Substitutions in a minibinder designed against RNA polymerase subunit sigma-24

The target was RNA polymerase subunit sigma-24 from the Patescibacteria group, possibly a single domain of it.

Target sequence: MKKKEFIKLYDEFAPRIHRFINLKISSIHDSEDLTSETFFKFWQKSRENRLNDIKIDYPKAMLYRIANNLVIDFYRKKSRKEVSLDQEDKTMAKIKDRVDLVVKSNLDSDMEQIKTALAQLKEEHQNVIVWRYLDELSTKEIAEILGKSEGAARVLIHRALNALKEKFGR

Starting binder sequence: MDIIEKLREIFISEEEERFNRLTLKFAKRFALEDDDDDDNDDDTKELIKLLRDLIARSPKRRSRPS

A model of the two together, with the target as the first chain:
């Protein structure tokens, strides 16, 4: 991938990747760090592929796969530390997340309810809603991230949207 | 569609506030790695310049006069 193509992808997708990670990791600073690492790993892979005349067919799908792997690794490290960690920090982190949601939600009741409904979806449904409707990925691109057919991706998106409507109550 | 549009409004406003902070973090990550890599010197310098240009375009026009 050429530098100008990478910058265009970064400009469009850095906020979207951060949003995707921040739905899974409550710490804004940790989410920003993993977003930076996502694009750094993508750039390294893009350079290796260019040196070997390999084109990246689905760059958006690769970004989300790298981001998801970093989230998994983040929780693996946290889970090991949690076994021997200070419980006070964990308790304060969970309480702070609920307080932060309440503070942000004072702006609009409908927006608060929808954001909460999205957060209550199981991860599979949350992901495809974000990818399809917030990040504007095609069904084909979503299928590539999931390792599924386009038809299976369409069914999952439909189920996820219905689940969102049920959680929202309208 | 109404639900989706409301979701987009929530997250679009948050994206603009975070972009410069994200881009500064990313540029710093490149600068740290580049100190030890002579073969990537021109490519990495150009990339860092392009990232700084993205920051300069966006919120500096947060003009006070309205």
């Amino acid at each position: 991938m050429k530098k100008k193509e990478f910058i265009k992808l970064y400009d469009e997708f850095a906020p979207r990747i951060h949003r995707f990670i921040n739905l899974k990791i409550s710490s804004i600073h940790d989410s920003e760090d993993l977003t930076s690492e996502t694009f750094f790993k993508f750039w390294q892979k893009s350079r290796e592929n260019r040196l070997n005349d390999i084109k990246i067919d689905y760059p958006k799908a690769m970004l989300y796969r790298i981001a998801n792997n970093l989230v998994i690794d983040f929780y693996r490290k946290k889970s090991r530390k949690e076994v021997s960690l200070d419980q006070e920090d964990k308790t304060m982190a969970k309480i702070k997340d609920r307080v932060d949601l309440v503070v942000k939600s004072n702006l609009d009741s409908d927006m608060e309810q929808i954001k909460t409904a999205l957060a209550q979806l199981k991860e599979e449904h949350q992901n495809v809603i974000v990818w399809r409707y917030l990040d504007e990925l095609s069904t084909k691109e979503i299928a590539e991230i999931l390792g599924k057919s386009e038809g299976a991706a369409r069914v999952l998106i439909h189920r996820a949207l219905n689940a969102l409507k049920e959680k929202f109550g309208r | 569609m109404d639900i989706i549009e409301k979701l987009r409004e929530i997250f679009i406003s948050e994206e603009e506030e975070r972009f410069n902070r994200l881009t500064l973090k990313f540029a710093k990550r490149f600068a740290l790695e580049d100190d030890d890599d002579d073969d990537n010197d021109d490519d990495t310098k150009e990339l860092i310049k392009l990232l700084r240009d993205l920051i300069a375009r966006s919120p500096k026009r947060r003009s006070r006069p309205s």

All structures were computed, and every effect described reflects how a modelled interface scored rather than a measurement.

The variant R8H + R29I + E46H was predicted to be harmful. It altered a charged residue in each of the binder's three helices. Neither it nor the starting sequence, which remained the working design, could be placed reliably on the target, so contacts offered no explanation.

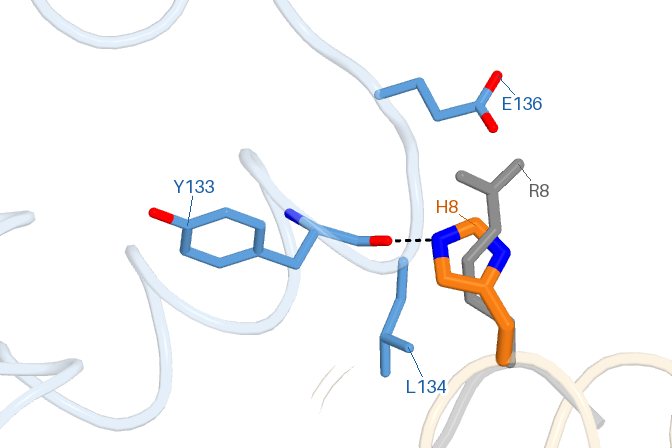
R8H near target Tyr133, Leu134 and Glu136, with the old side chain gray, the new one orange and target residues blue. The close-ups each come from a single predicted structure, whose polar contacts are dashed; a bond that most other predictions lack is treated as absent in the text.

With L7F + R8K + E15S, predicted affinity was about unchanged. In the first helix, Phe7 lay against target Ile114, Leu118, Ile129 and Leu134, while Lys8 only grazed target Tyr133 and Leu134. Ser15, in the following loop, found no lasting partner. The aromatic ring suited its hydrophobic surroundings, but the set brought no net gain and was not kept.

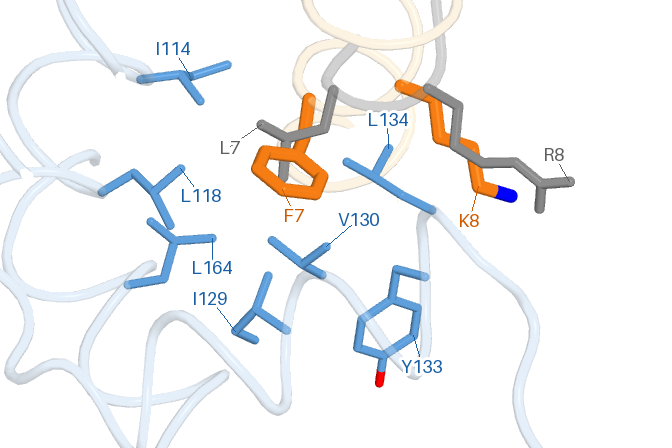
L7F and R8K with target Ile114, Leu118, Ile129, Tyr133 and Leu134.

F19I + R29Y was inferior by the score. The second helix lost an aromatic ring at one position and gained one in place of a positive charge at another, but the binding mode remained too uncertain to interpret.

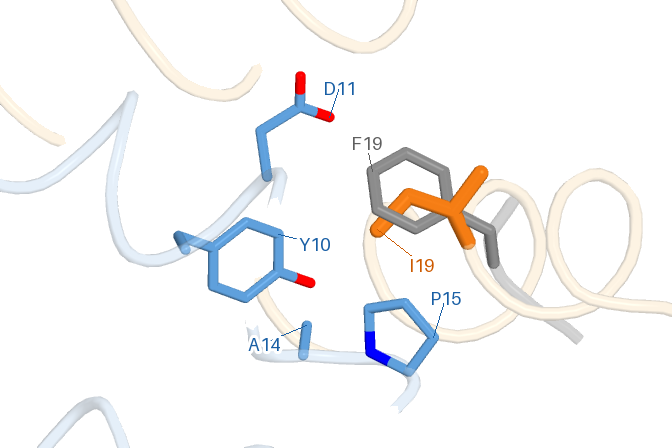
F19I with target Tyr10, Asp11, Ala14 and Pro15.

K25R + F26Y was expected to give a weaker binder. These conservative substitutions in the second helix preserved a charge and a ring, and the binder still had no well-defined position.

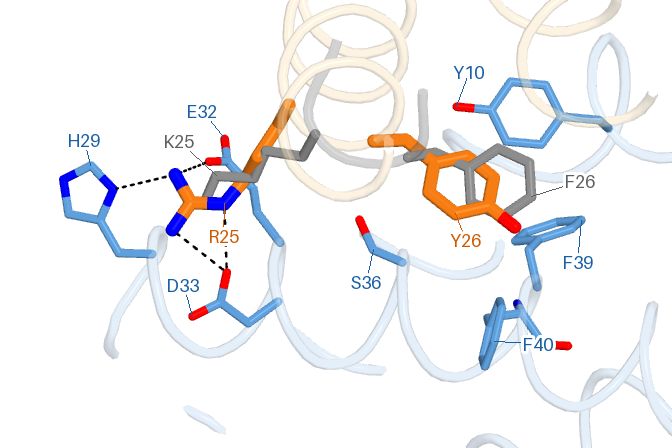
F26Y and K25R with target Tyr10, Glu32, Asp33, Phe39 and Phe40.

Predicted affinity decreased with F26R + E33D + E46N. The variant put a charge at a hydrophobic position in the second helix, and shortened one acidic side chain while neutralizing another. No dependable contacts emerged.

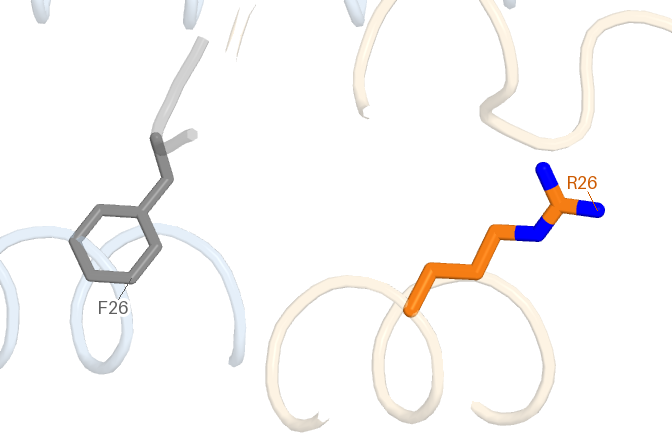
F26R, with the old binder laid onto the new pose and no target residue close enough to draw.

L22H + K25H was predicted to be harmful. Histidines replaced a hydrophobic and a basic side chain on the second helix, and the modelled complex was again too uncertain to show why this mattered.

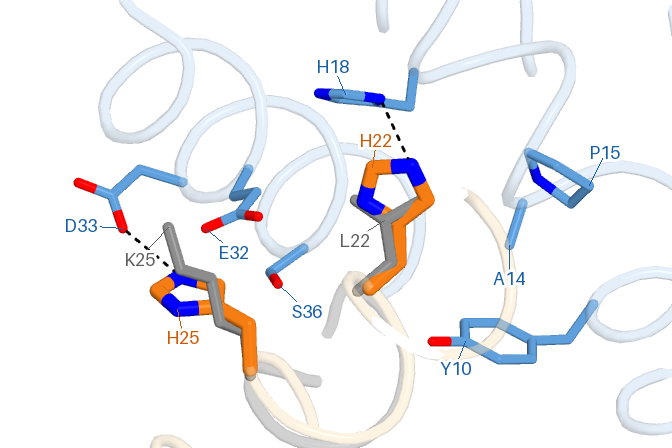
L22H and K25H with target Tyr10, His18, Glu32, Asp33 and Ser36.

The variant I3Y + R21Y + K25E + F30Y was inferior by the score. Tyrosines in the first two helices, together with a charge reversal at binder position 25, left the docking unresolved.

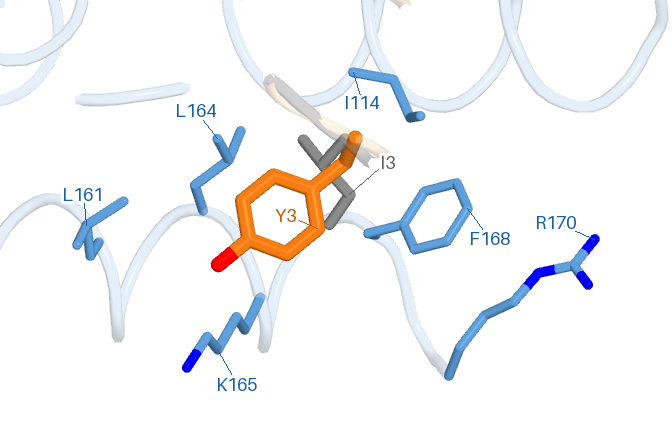
I3Y with target Ile114, Leu161, Leu164, Lys165 and Phe168.

For R8L + N40Y + L47Y + R57D, predicted affinity fell. These substitutions, in the first helix, the second loop and the third helix, yielded no credible interface. The starting sequence was still the working design.

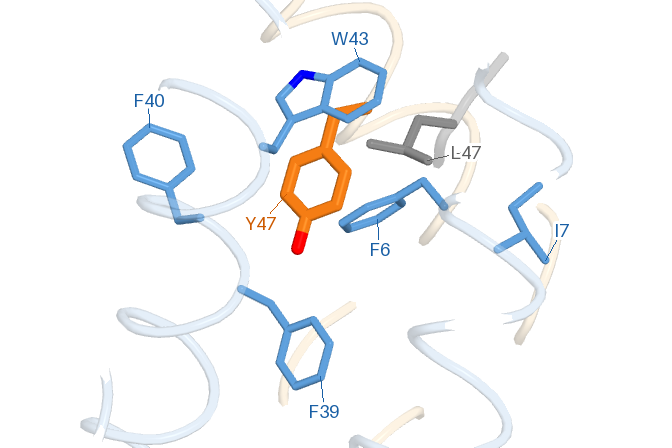
L47Y with target Phe6, Ile7, Phe39, Phe40 and Trp43.

K25R + F26L + F30L was expected to be a much stronger binder and became the working design. The previously unplaced second helix now docked in a defined position. Binder Arg25 formed salt bridges with target Glu32 and Asp33, hydrogen-bonded to His29 and touched Ser36. Binder Leu26 nestled among target Phe6, Tyr10, Phe39 and Phe40, and binder Leu30 met target Phe40 and Trp43. Leucines may have fitted this aromatic surface more easily than the larger, rigid phenylalanines. K25R had not helped when paired with F26Y, which hinted that the leucines mattered, although neither was tested alone.

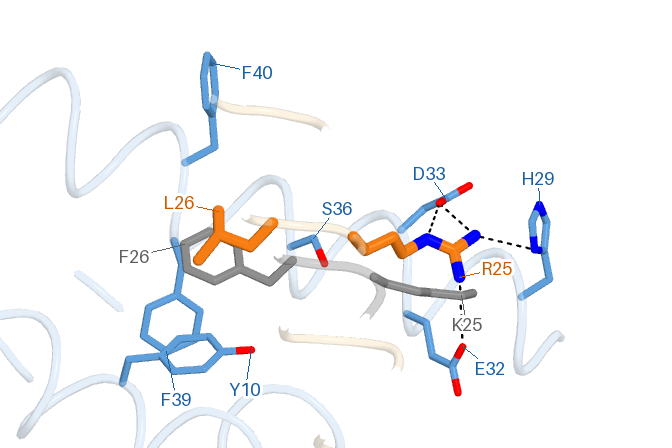
F26L and K25R with target Tyr10, His29, Glu32, Asp33, Phe39 and Phe40.

I10R + F19Y + R21Y + L22F was predicted to be very harmful, and the defined binding mode disappeared. In the working design, Ile10 had rested on target Met111 and Ile114, and Phe19 on target Tyr10 and Asp11. Binder Arg21 had paired with target Glu32, and binder Leu22 had lain against target Glu32 and Thr35. A charge on a hydrophobic contact, a lost salt bridge or added bulk could each have contributed.

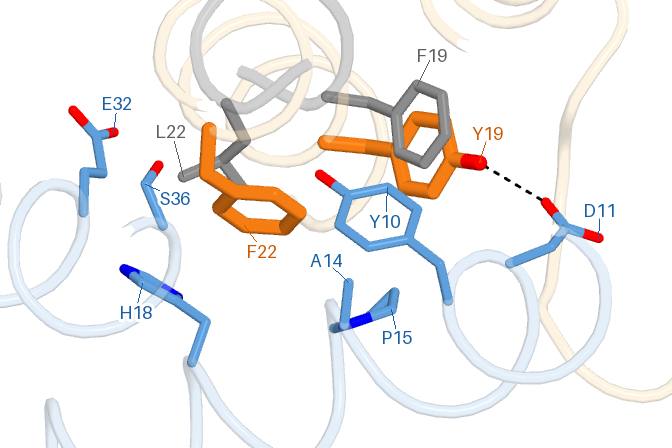
L22F and F19Y with target Tyr10, Asp11, His18, Glu32 and Ser36.

Predicted affinity dropped sharply with F11M + E14Q + F19Y, which also had no reliable placement. Binder Phe11 had covered target Arg19, Leu23 and Leu134, whereas the loop residue Glu14 had scarcely reached target Pro15. F19Y was common to this variant and the previous one, casting suspicion on the added hydroxyl without isolating it.

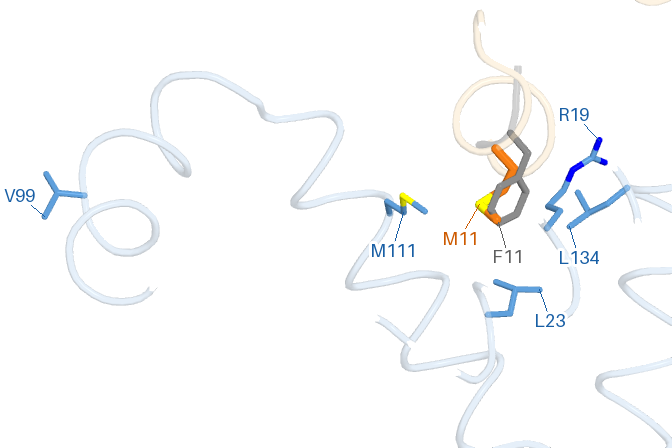
F11M with target Arg19, Leu23, Met111 and Leu134.

E9R + L22I + D43E + R64E was superior by the score and was carried forward. Binder Arg9 reached target Met111, where Glu9 had had no steady partner. Binder Ile22 gave up the backbone hydrogen bonds of Leu22 to target Tyr10 and Ser36, but added packing against His18 and Ser36 to that against Glu32 and Thr35. In the third helix, the longer Glu43 kept the salt bridge to target Lys3 and gained a hydrogen bond to its backbone, while losing the salt bridge to target Arg50. Binder position 64 stayed off the interface. Elsewhere, binder Arg29 gained a salt bridge to target Asp33. The benefit may have been spread over several of these changes.

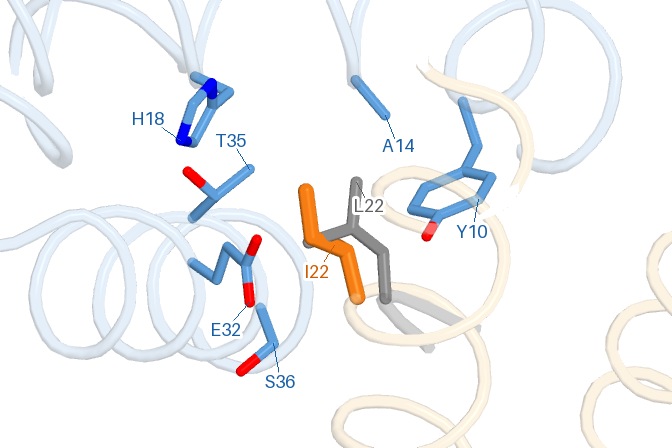
L22I with target His18, Glu32, Thr35 and Ser36.

I10A + E33A was predicted to be helpful and was adopted. Binder Ala10 retained the contacts of Ile10 with target Met111 and Lys115, lost those with Leu107 and Ile114, and added a backbone hydrogen bond to Lys115. The smaller side chain perhaps let the first helix settle better, since binder Leu7 now reached target Leu134 and binder Phe11 reached target Lys115. At the end of the second helix, Ala33 touched target Phe40 as Glu33 had, without bringing a charge near the ring.

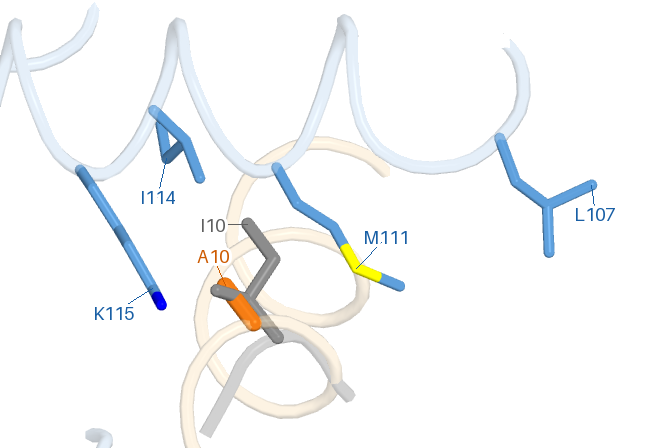
I10A with target Leu107, Met111, Ile114 and Lys115.

F11L + F19I + R25K + R29K was predicted to be harmless, with about the same score, and was not retained. Binder Leu11 held only target Lys115 and Leu134, and binder Ile19 only target Pro15. Binder Lys25 merely brushed the acidic patch that Arg25 had engaged. Binder Lys29 lost the hydrogen bonds of Arg29 but paired with target Glu37 as well as Asp33. The contacts did not fully explain why this thinner interface was tolerated.

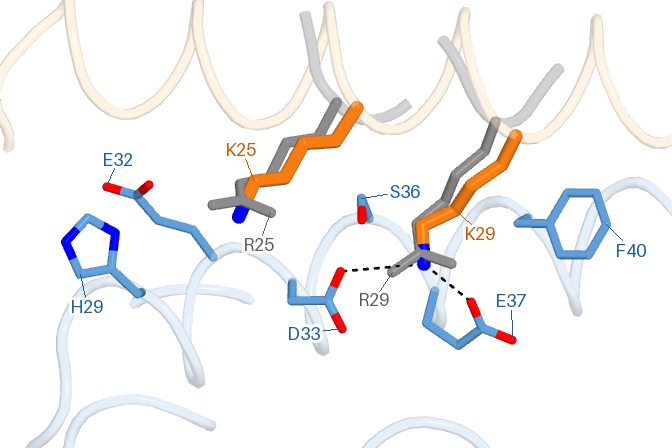
R29K and R25K with target His29, Glu32, Asp33, Glu37 and Phe40.

F11V + R18H + L47D + S66Y was expected to be a far weaker binder. Binder Val11 lost the contacts of Phe11 with target Leu23, Lys115 and Leu118, and binder His18 replaced a salt bridge to target Glu32 with a hydrogen bond. Binder Asp47 bonded to target Trp43 and Arg47 but abandoned the packing of Leu47 against Lys3, Phe6, Ile7 and Trp43. The terminal Tyr66 made no lasting contact. Because reduced packing at position 11 had been tolerated with leucine, the charge at the hydrophobic position 47 was a plausible, though unproven, cause.

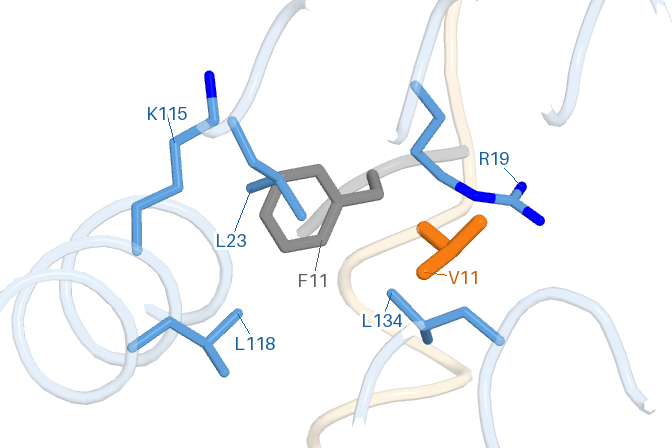
F11V with target Arg19, Leu23, Lys115, Leu118 and Leu134.

Predicted affinity increased with E15N + R18M + P59K, which became the working design. Binder Met18, in the second helix, lay against target His18 and Glu32 as Arg18 had, but without the salt bridge. Neither Asn15 nor Lys59 contacted the target consistently. Binder Leu26 gained a backbone hydrogen bond to target Ser36, while binder Ala10 lost its bond to target Lys115 and binder Arg25 its salt bridge to target Asp33. These shifts did not readily account for the gain; removing a proline from the third helix may have acted indirectly.

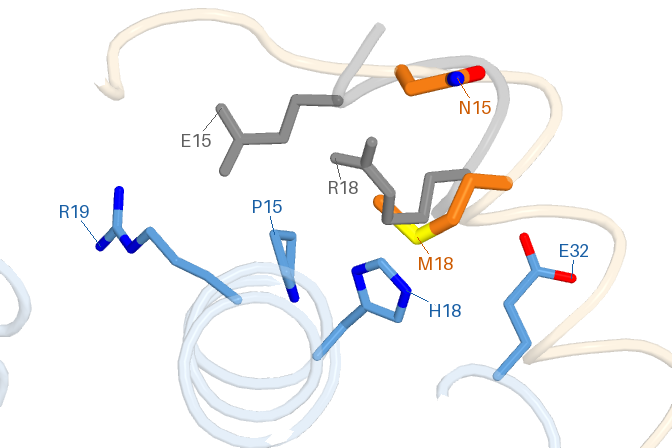
R18M and E15N with target Pro15, His18, Arg19 and Glu32.

I4L + R8L + I22Q + R29H was inferior by the score and was discarded. Binder Leu4 preserved the contacts with target Tyr133 and Leu161, but binder Leu8 traded a hydrogen bond to the backbone of target Tyr133 for packing on Leu134. Binder Gln22 occupied much the same site as Ile22 with a polar side chain. Binder His29 hydrogen-bonded to target Glu37 but lost the salt bridge to Asp33 and the hydrogen bond to Ser36. Since lysine had been tolerated at position 29, the loss of positive charge may have contributed.

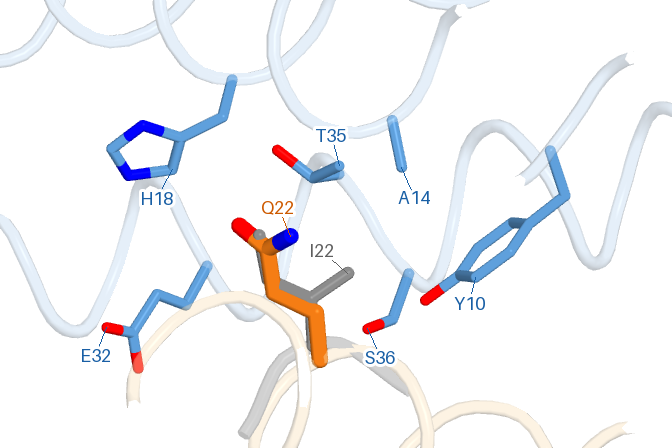
I22Q with target His18, Glu32, Thr35 and Ser36.

The best design combined K25R + F26L + F30L, E9R + L22I + D43E + R64E, I10A + E33A and E15N + R18M + P59K. It had a confidently modelled interface and was expected to bind far more strongly than the starting sequence.

Final binder sequence: MDIIEKLRRAFISENEEMFNRITLRLAKRLALADDDDDDNDDETKELIKLLRDLIARSKKRRSEPS

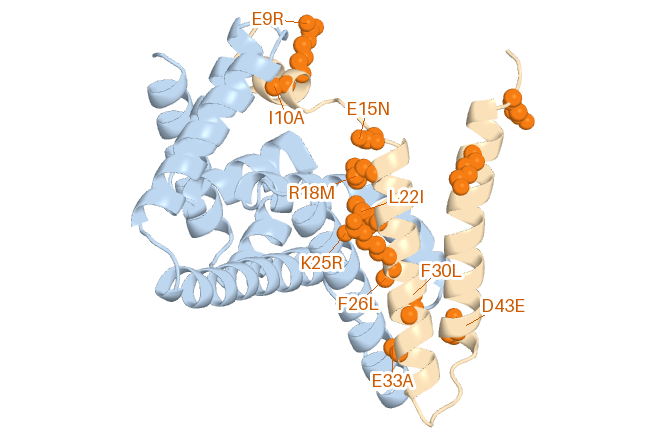
The final complex, with the target pale blue, the binder pale orange and side chains that differ from the start as orange spheres.

Overall, the predictions favored a binder engaging the target with all three helices. In the first, hydrophobic residues at positions 3, 4, 7 and 11 covered the target surface around Ile114, Leu134 and Leu161, alongside a small Ala10. In the second, the favored arrangement placed leucines at 26 and 30 on the target's aromatic patch around Phe40, with nonpolar residues at 18, 19 and 22. Basic side chains at binder positions 21, 25 and 29 complemented target Glu32 and Asp33. Acidic binder residues at 37, 41 and 43 met target Arg47, Arg50 and Lys3, and the third helix's leucines, notably Leu47, covered the region around target Ile7.

The predictions disfavored variants carrying a charge at binder position 10 or 47, tyrosine at 19, an aromatic or polar residue at 22, or no positive charge at 29. Every substitution was made in combination with others, so these preferences remained inferences about individual positions.